# Editing an antibody Fv against a bacterial arylsulfatase

A tryptophan, the second of an adjacent pair on a short helix, is the landmark of this site on a bacterial arylsulfatase. The loops around it carry both basic and acidic side chains. Every structure and binding outcome here is a computed prediction, and none comes from an assay.

Target sequence: MAVLKIISETGMFHSACCCTYSEPSTESWYGFLPAVHRRPVSKGKVDFADRSDKINHYITFEVNEGRLKKAVKATVAEYAEKDYILMVSDCVSFSADLARRCRLKVPRVNMTPYGFIEVLSWWNDYIKYE

Starting Fv: VH: EVQLVESGGGLIQPGGSLRLSCAASGLTISSSVMSWVRQAPGKGLEWVSVINVGGNTNYADSVKGRFTISRDNSKNTLYLQMNSLRAEDTAVYYCARNTSYGLSWGQGTLVTVSS VL: DIQMTQSPSSLSASVGDRVTITCQASQDSGFGLNWYQQKPGKAPKLLIYDDDTLQTGVPSRFSGSGSGTDFTFTISSLQPEDIATYYCQQPGSKSITFGQGTRLEIK

Computed backbone of the complex, before any changes:
Amino acid sequence: MAVLKIISETGMFHSACCCTYSEPSTESWYGFLPAVHRRPVSKGKVDFADRSDKINHYITFEVNEGRLKKAVKATVAEYAEKDYILMVSDCVSFSADLARRCRLKVPRVNMTPYGFIEVLSWWNDYIKYE
Amino acid sequence: EVQLVESGGGLIQPGGSLRLSCAASGLTISSSVMSWVRQAPGKGLEWVSVINVGGNTNYADSVKGRFTISRDNSKNTLYLQMNSLRAEDTAVYYCARNTSYGLSWGQGTLVTVSS
Amino acid sequence: DIQMTQSPSSLSASVGDRVTITCQASQDSGFGLNWYQQKPGKAPKLLIYDDDTLQTGVPSRFSGSGSGTDFTFTISSLQPEDIATYYCQQPGSKSITFGQGTRLEIK
Repeated sequence: MAVLKIISETGMFHSACCCTYSEPSTESWYGFLPAVHRRPVSKGKVDFADRSDKINHYITFEVNEGRLKKAVKATVAEYAEKDYILMVSDCVSFSADLARRCRLKVPRVNMTPYGFIEVLSWWNDYIKYE
Repeated sequence: EVQLVESGGGLIQPGGSLRLSCAASGLTISSSVMSWVRQAPGKGLEWVSVINVGGNTNYADSVKGRFTISRDNSKNTLYLQMNSLRAEDTAVYYCARNTSYGLSWGQGTLVTVSS
Repeated sequence: DIQMTQSPSSLSASVGDRVTITCQASQDSGFGLNWYQQKPGKAPKLLIYDDDTLQTGVPSRFSGSGSGTDFTFTISSLQPEDIATYYCQQPGSKSITFGQGTRLEIK
């Protein structure tokens, strides 16, 4: 059993994911950022920084551990080659693609990190939503 | 195995009230997105109401203000309170779980609103 | 609210025929579209979810295609047991919408 946490950050339109595994007990962060800070269009980069101090809003799901590991690997690989383009291939689209690979009900259109999490809370069986 | 069993349907006069129940096994209603969907005789499917995991609700315009979706977690049961019933509310009412793969349906209970 | 227009309302075809049913949404919901089969006196049964993914145990003669606002359901070779009413369905932001249904009969 594993836990996928999807967050909205305080003060910025940013989303990130935290994956918590049980065997071994580990926690890893993933997100997608512009290589040039705050640029709506730039080269993208996959980010691994711990964002736990920046959480404004979040949702958590129970996910099969093997599925979560595969989803992370595939999403990171895909986004390693992407440009960052706000509302097209951005931090929310990264979180959405990861969630979709985990078989969550995910809208195909991009939205704000806060709005994205609210839509997820409406249609999915979640553990926690704050 | 998930099972949803609706009950509480019957014949009622216009203006009356009726409460439908949906007993669940193989799932926890308080941790599930649940809907009511109805089908008038010989007609199509019409969504009625949803309750999400957080307890937030929404309704079709045709029933808003008259119908209330709720749940009792101790009984693992979903409810639909129907007030001010009209002839056009005559339908089979289905309890459904919203999954990421679409709806999982009960067998339905018939509500007939007639003088 | 999103409206779903399903065509045709009824259809008569012979065993072995290719059958096509369409759904058009008034706007892109942002979610995948599902197809259900309903036989008289029974609850609907999910056949296809997320536009084109076949539910487990559903015969391969059933398929779905399309995206955005325009969706197609196909039976490649109609069988006698496929007599039913078919519905498309998709969630909106806080609601669910069904097409009005297509009654399929065998000639």

HC and LC mark the binder's heavy and light chains, each numbered sequentially rather than by an antibody scheme. Residues without either prefix belong to the target. In the starting model, both chains gather around Trp122 and Trp123, while the HC reaches toward Asp125 and Tyr126, and the LC toward Glu118 and the loop from Lys105 to Arg108. Each round is compared with the working design, the best so far.

## Round 1: HC N52G and LC F31S

The prediction for HC N52G with LC F31S: probably a far worse binder. HC Asn52 in CDR-H2 rests against Trp122, and LC Phe31 in CDR-L1 covers Lys105, Val106, Pro107 and Trp123. The variant cannot be placed reliably. Both edits strip away contact surface, so either could be responsible.

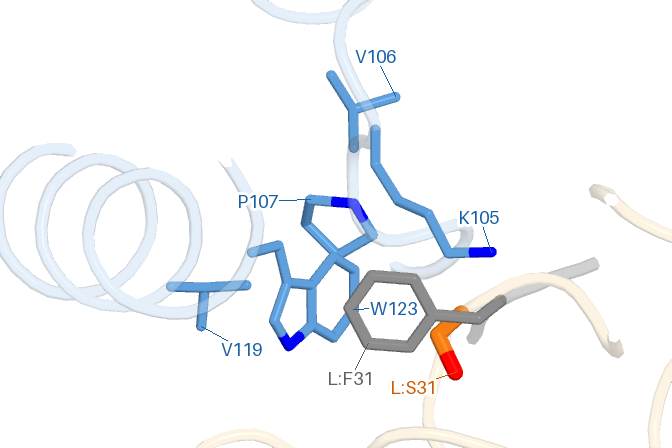
LC F31S near Lys105, Val106, Pro107, Val119 and Trp123, with the old side chain gray, the new one orange and target residues blue. In every panel, a dashed line is a polar contact in that particular model; the text counts only contacts that most of the models share.

## Round 2: HC V53Y

Due to HC V53Y, the predicted interaction is badly undermined. The CDR-H2 valine lies against Tyr126, and tyrosine in its place leaves no trustworthy pose. Perhaps the ring is too large for this spot.

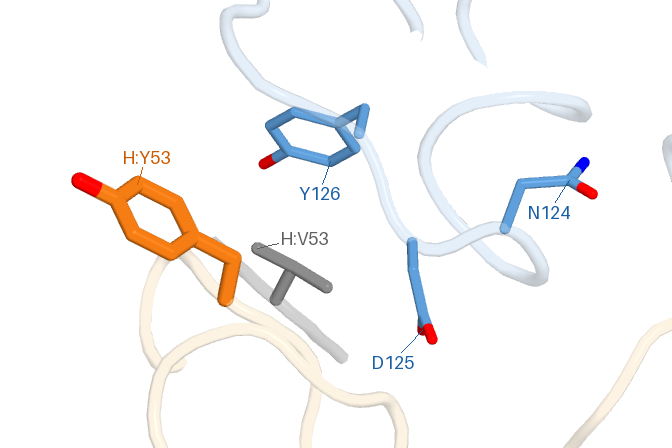
HC V53Y laid onto the earlier design's pose, beside Asn124, Asp125 and Tyr126.

## Round 3: HC Y101E and LC K94R

Relative to the working design, HC Y101E with LC K94R is predicted to bind better. HC Tyr101 in CDR-H3 only grazes Arg103, and glutamate finds no lasting partner. In CDR-L3, LC Arg94 keeps the lysine's salt bridge to Glu118 and its contact with Trp122. Elsewhere, LC Asp28 replaces LC Asp51 in pairing with Arg108.

Arginine's flat, charged tip may suit a spot between a carboxylate and an indole, though neither edit is tested alone. Both carry forward.

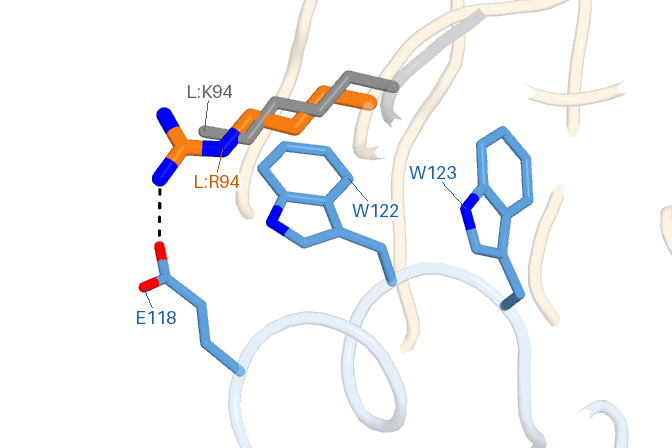
LC K94R with Glu118, Trp122 and Trp123.

## Round 4: HC V33F and LC S95D

HC V33F and LC S95D in the binder: expected to be a much poorer binder than the working design. HC Val33 in CDR-H1 touches Trp123 and Asn124 and makes a backbone hydrogen bond to Asp125, while LC Ser95 just brushes Trp123. The variant's placement is uncertain. Crowding by the ring or a charge beside the indole could be the cause.

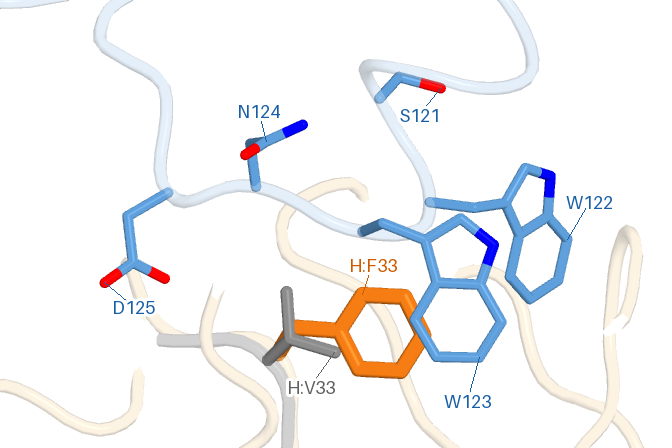
HC V33F beside the target stretch from Ser121 to Asp125.

## Round 5: LC R94W

The computed call on LC R94W: probably a far worse binder. Tryptophan still meets Trp122, but the Glu118 salt bridge disappears. HC Asn52 also loses a hydrogen bond to the Ser121 backbone, and Arg108 switches back to LC Asp51. Since lysine and arginine both pair with Glu118, this single edit suggests that positive charge matters here.

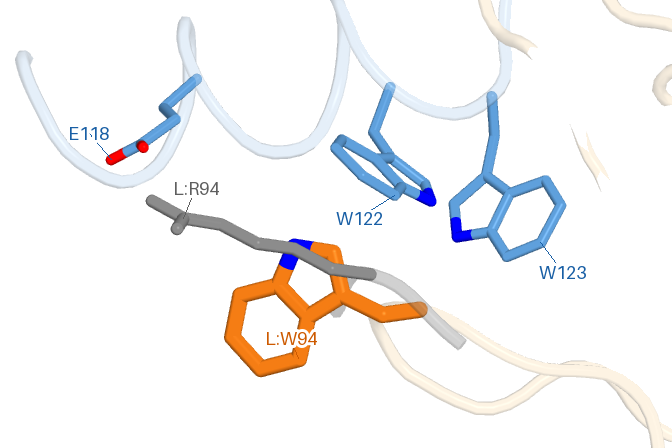
LC R94W with Glu118, Trp122 and Trp123.

## Round 6: HC S31L, HC V53A and LC D28L

With HC S31L, HC V53A and LC D28L, the modelled interaction is severely weakened. HC Ser31 skims Asp125, HC Val53 lies against Asp125 and Tyr126, and LC Asp28 pairs with Arg108. No dependable pose emerges. Alanine offers less surface and leucine cannot form a salt bridge, so the loss may be shared.

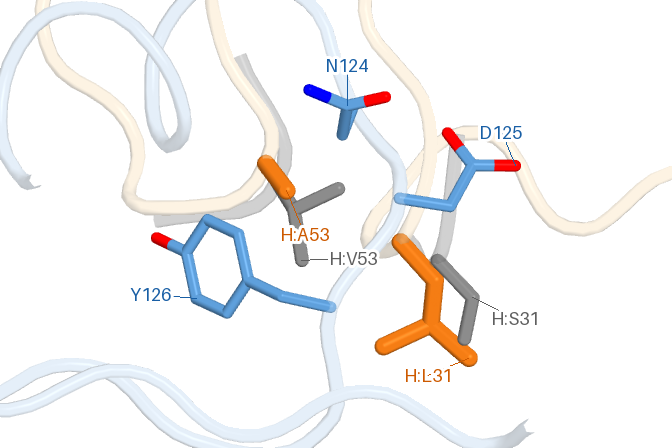
HC V53A and HC S31L near Asn124, Asp125 and Tyr126.

## Round 7: LC G92V

Compared with the working design, LC G92V is expected to bind far worse. This CDR-L3 glycine hydrogen-bonds to Trp123 through its backbone, and the valine variant has no convincing placement. A branched side chain may crowd the tryptophan or disfavor a backbone shape that glycine adopts easily.

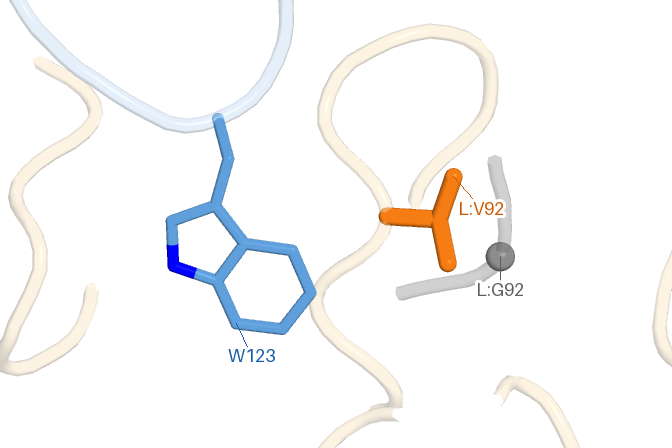
LC G92V next to Trp123.

## Round 8: LC P91L

LC P91L in the binder: predicted to be a better binder than the working design. Proline at this CDR-L3 position touches Trp123, and leucine reaches Lys105 as well. HC Val50 also gains contact with Trp123, and HC Ser100 adds a backbone hydrogen bond to Lys105. A side chain spanning the indole and the lysine seems to help seat the Fv, and the edit is kept.

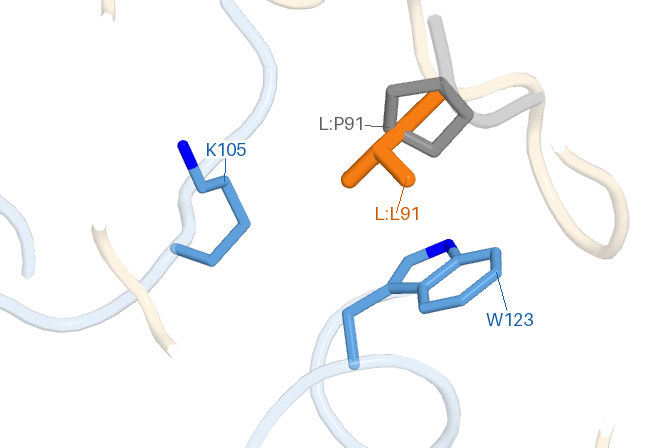
LC P91L with Lys105 and Trp123.

## Round 9: HC N52W and LC F31I

The prediction for HC N52W with LC F31I: probably a far worse binder. HC Asn52 bonds to the Ser121 backbone beside Trp122, and LC Phe31 spans Lys105 to Pro107, Val119 and Trp123. The model cannot settle on a pose. Tryptophan may not fit the asparagine's place, or isoleucine may be a poor substitute for a flat ring.

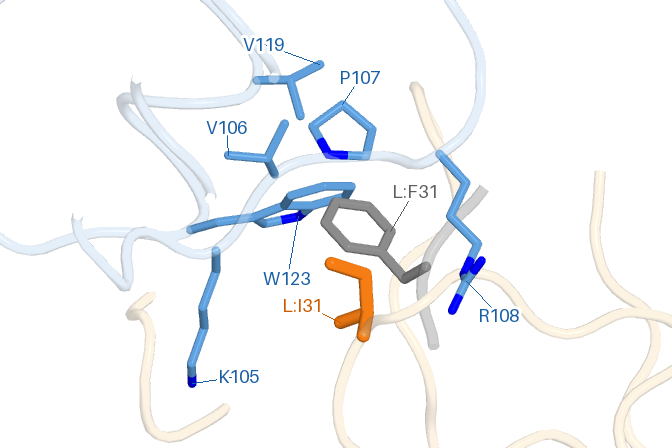
LC F31I with Lys105 to Arg108, Val119 and Trp123.

## Round 10: HC S32A and HC G54A

Due to HC S32A and HC G54A, the computed interaction is strongly undermined. Locally little changes: HC Ala32 still grazes Asp125, and HC Ala54 keeps the backbone bond to Tyr126. However, HC Val33 loses Trp122, HC Asn52 loses Ser121 and HC Val53 loses Asp125, while HC Thr99 gains a backbone bond to Lys105. This suggests a shift in the HC loops, with either edit a possible cause.

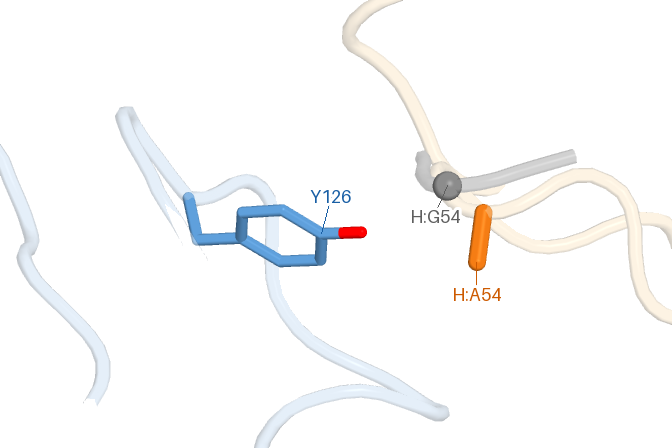
HC G54A beside Tyr126.

## Round 11: HC S31Y and HC R97M

Relative to the working design, HC S31Y with HC R97M is predicted to bind worse. Tyrosine, like serine, hardly reaches Asp125. Methionine gives up the salt bridge from HC Arg97 in CDR-H3 to Asp125 and finds no replacement. HC Val33 also loses Trp122 and Asn124, and HC Ser100 its bond to the Arg103 backbone. The missing charge is the likelier cause, though it is not isolated.

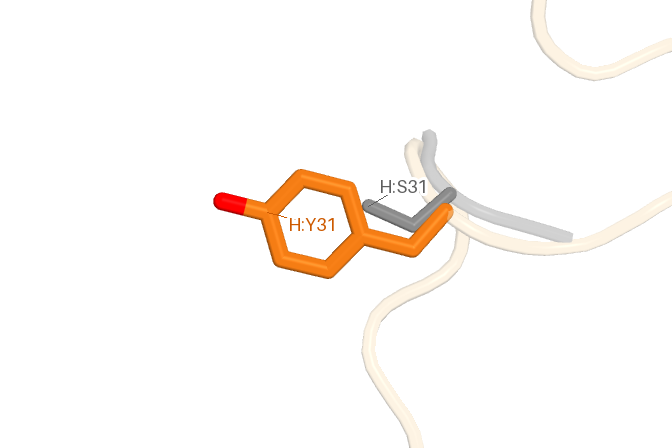
HC S31Y, with no target residue close enough to draw.

## Round 12: LC F31M and LC L91G

LC F31M and LC L91G in the binder: modelled as far poorer than the working design. Both original side chains lie against Lys105 and Trp123, and the variant has no reliable pose. Removing the ring and the leucine together plausibly leaves that shared patch poorly covered.

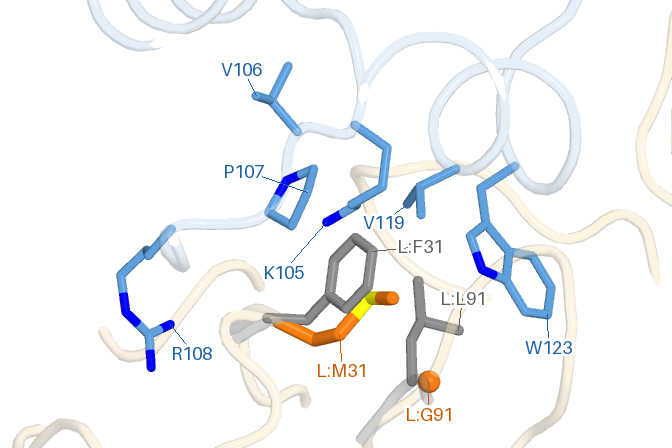
LC F31M and LC L91G laid onto the earlier design's pose, near Lys105 to Arg108, Val119 and Trp123.

## Round 13: HC V53M, HC T57V and HC N98W

The computed verdict on HC V53M, HC T57V and HC N98W: probably a far worse binder. HC Met53 keeps Tyr126 but trades Asp125 for Asn124, and HC Val57 skims Trp122 as threonine does. HC Trp98 adds Lys105 to the asparagine's Trp123 contact, and LC Asp50 gains a salt bridge to Arg108.

Meanwhile, HC Val33 loses Asn124 and its bond to Asp125, and HC Val50 loses Trp123. The bulkier side chains may gain their contacts by displacing their neighbors.

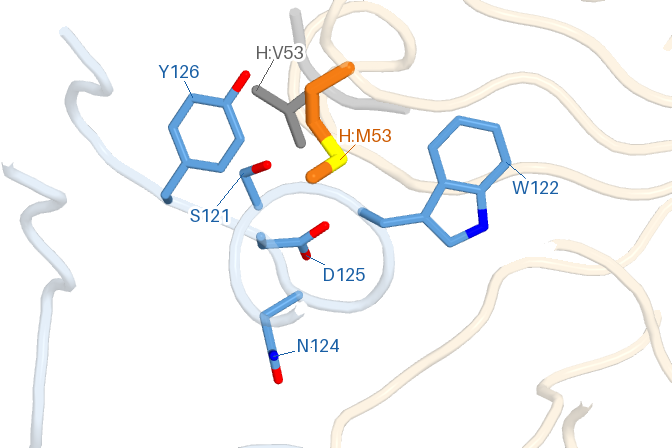
HC V53M with Ser121, Trp122, Asn124, Asp125 and Tyr126.

## Round 14: HC G54H, LC F31L and LC I96V

With HC G54H, LC F31L and LC I96V, the predicted interaction is greatly weakened. HC Gly54 bonds to Tyr126, LC Phe31 covers the patch between Pro107 and Trp123, and LC Ile96 leans on Trp123. The variant cannot be positioned with confidence. Added bulk in CDR-H2 and reduced cover over Trp123 are both plausible reasons.

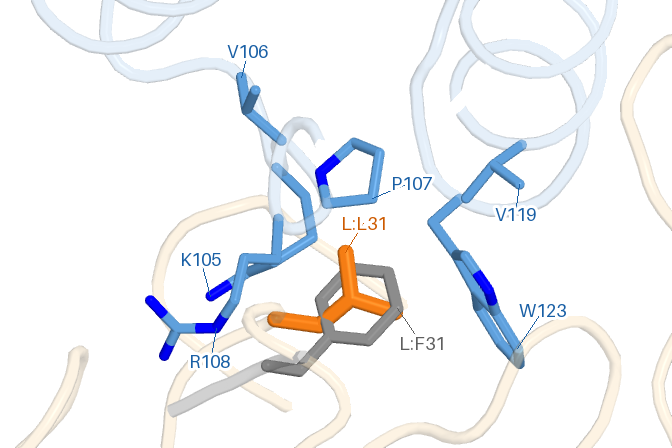
LC F31L with Lys105 to Arg108, Val119 and Trp123.

## Round 15: HC S32K and LC Q55Y

Against the working design, HC S32K with LC Q55Y is expected to bind better. HC Lys32 only brushes Asp125, as serine does, and LC position 55 in CDR-L2 makes no sustained contact before or after. The contacts do not explain the gain, although a lysine near an aspartate could offer some longer-range attraction. Both edits are kept.

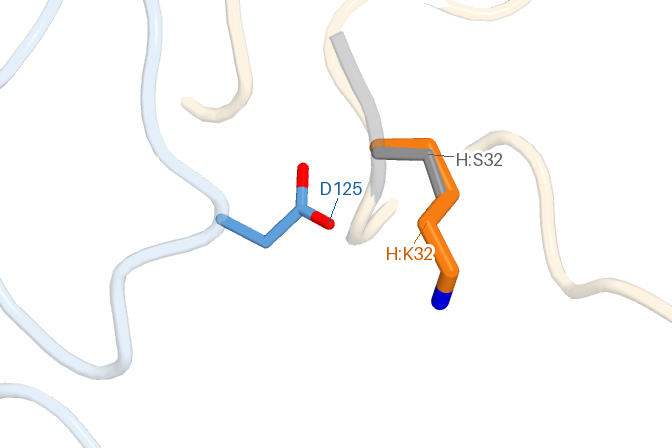
HC S32K near Asp125.

## Round 16: LC G30M, LC L33V and LC L91T

LC G30M, LC L33V and LC L91T in the binder: predicted to be better than the working design. LC Met30 in CDR-L1 keeps glycine's backbone bond with Arg108 and adds contact with Pro107 and Val119. LC position 33 stays clear of the target, and LC Thr91 retains Lys105 and Trp123. Lys105 loses its bond with HC Ser100 and a salt bridge with LC Asp50.

Methionine covering a nonpolar patch is a reasonable explanation, but it is not tested alone. All three edits carry forward.

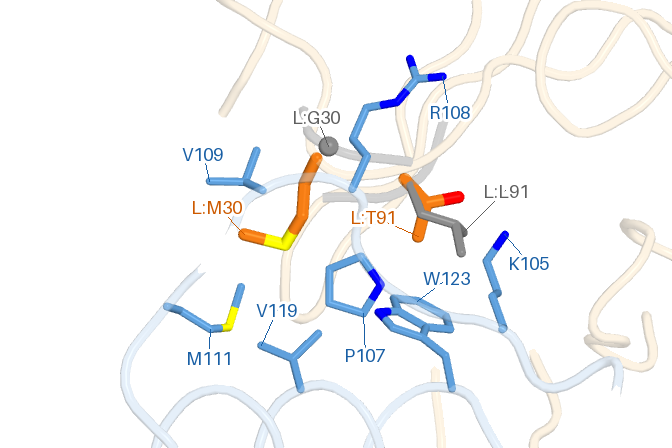
LC G30M and LC L91T with Lys105, Pro107, Arg108, Val119 and Trp123 among the nearby target residues.

## Round 17: HC S31T

The prediction for HC S31T: probably a neutral change. Serine and threonine both just skim Asp125, so the extra methyl group seems to have little to do. The working design stays as it is.

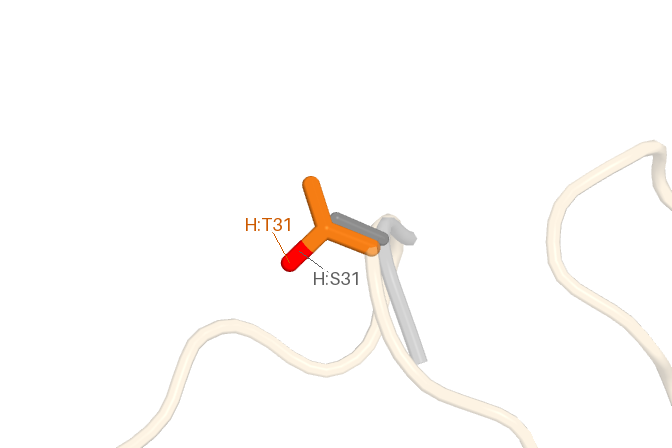
HC S31T, with no target residue near enough to show.

## The final design

The best design is the one from round 16, predicted to bind far better than the start, with a confidently modelled interface. It carries HC S32K and Y101E, plus LC G30M, L33V, Q55Y, P91T and K94R.

Final Fv: VH: EVQLVESGGGLIQPGGSLRLSCAASGLTISSKVMSWVRQAPGKGLEWVSVINVGGNTNYADSVKGRFTISRDNSKNTLYLQMNSLRAEDTAVYYCARNTSEGLSWGQGTLVTVSS VL: DIQMTQSPSSLSASVGDRVTITCQASQDSMFGVNWYQQKPGKAPKLLIYDDDTLYTGVPSRFSGSGSGTDFTFTISSLQPEDIATYYCQQTGSRSITFGQGTRLEIK

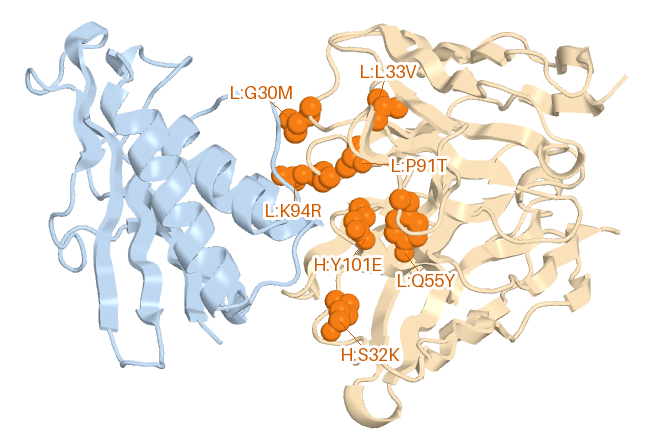
The whole final complex, with the target pale blue, the binder pale orange and side chains that differ from the start as orange spheres.

## What this target wants

The predictions favor a close fit around Trp122 and Trp123, supplied by HC Val33, Val50, Asn52 and Asn98 and by LC Phe31 and Ile96. At LC 91, leucine or threonine can span Lys105 and Trp123, and LC 92 does better as glycine than as valine. Every variant replacing LC Phe31 is predicted to be far worse, though always alongside other edits. Next door, LC Met30 extends the nonpolar cover over Pro107 and Val119.

Around the edge, the models favor matched charges: a basic side chain at LC 94 for Glu118, HC Arg97 for Asp125, and an LC aspartate for Arg108. By Tyr126, they favor keeping valine at HC 53 and glycine at HC 54.

The predictions argue against trading those salt bridges for hydrophobic contact, pushing large rings into the HC loops at positions 33, 52, 53 or 98, and stripping away the side chains that cover Trp123. Much of that evidence comes from combined edits, so the firmest warnings are the ones tested alone: HC V53Y, LC G92V and LC R94W.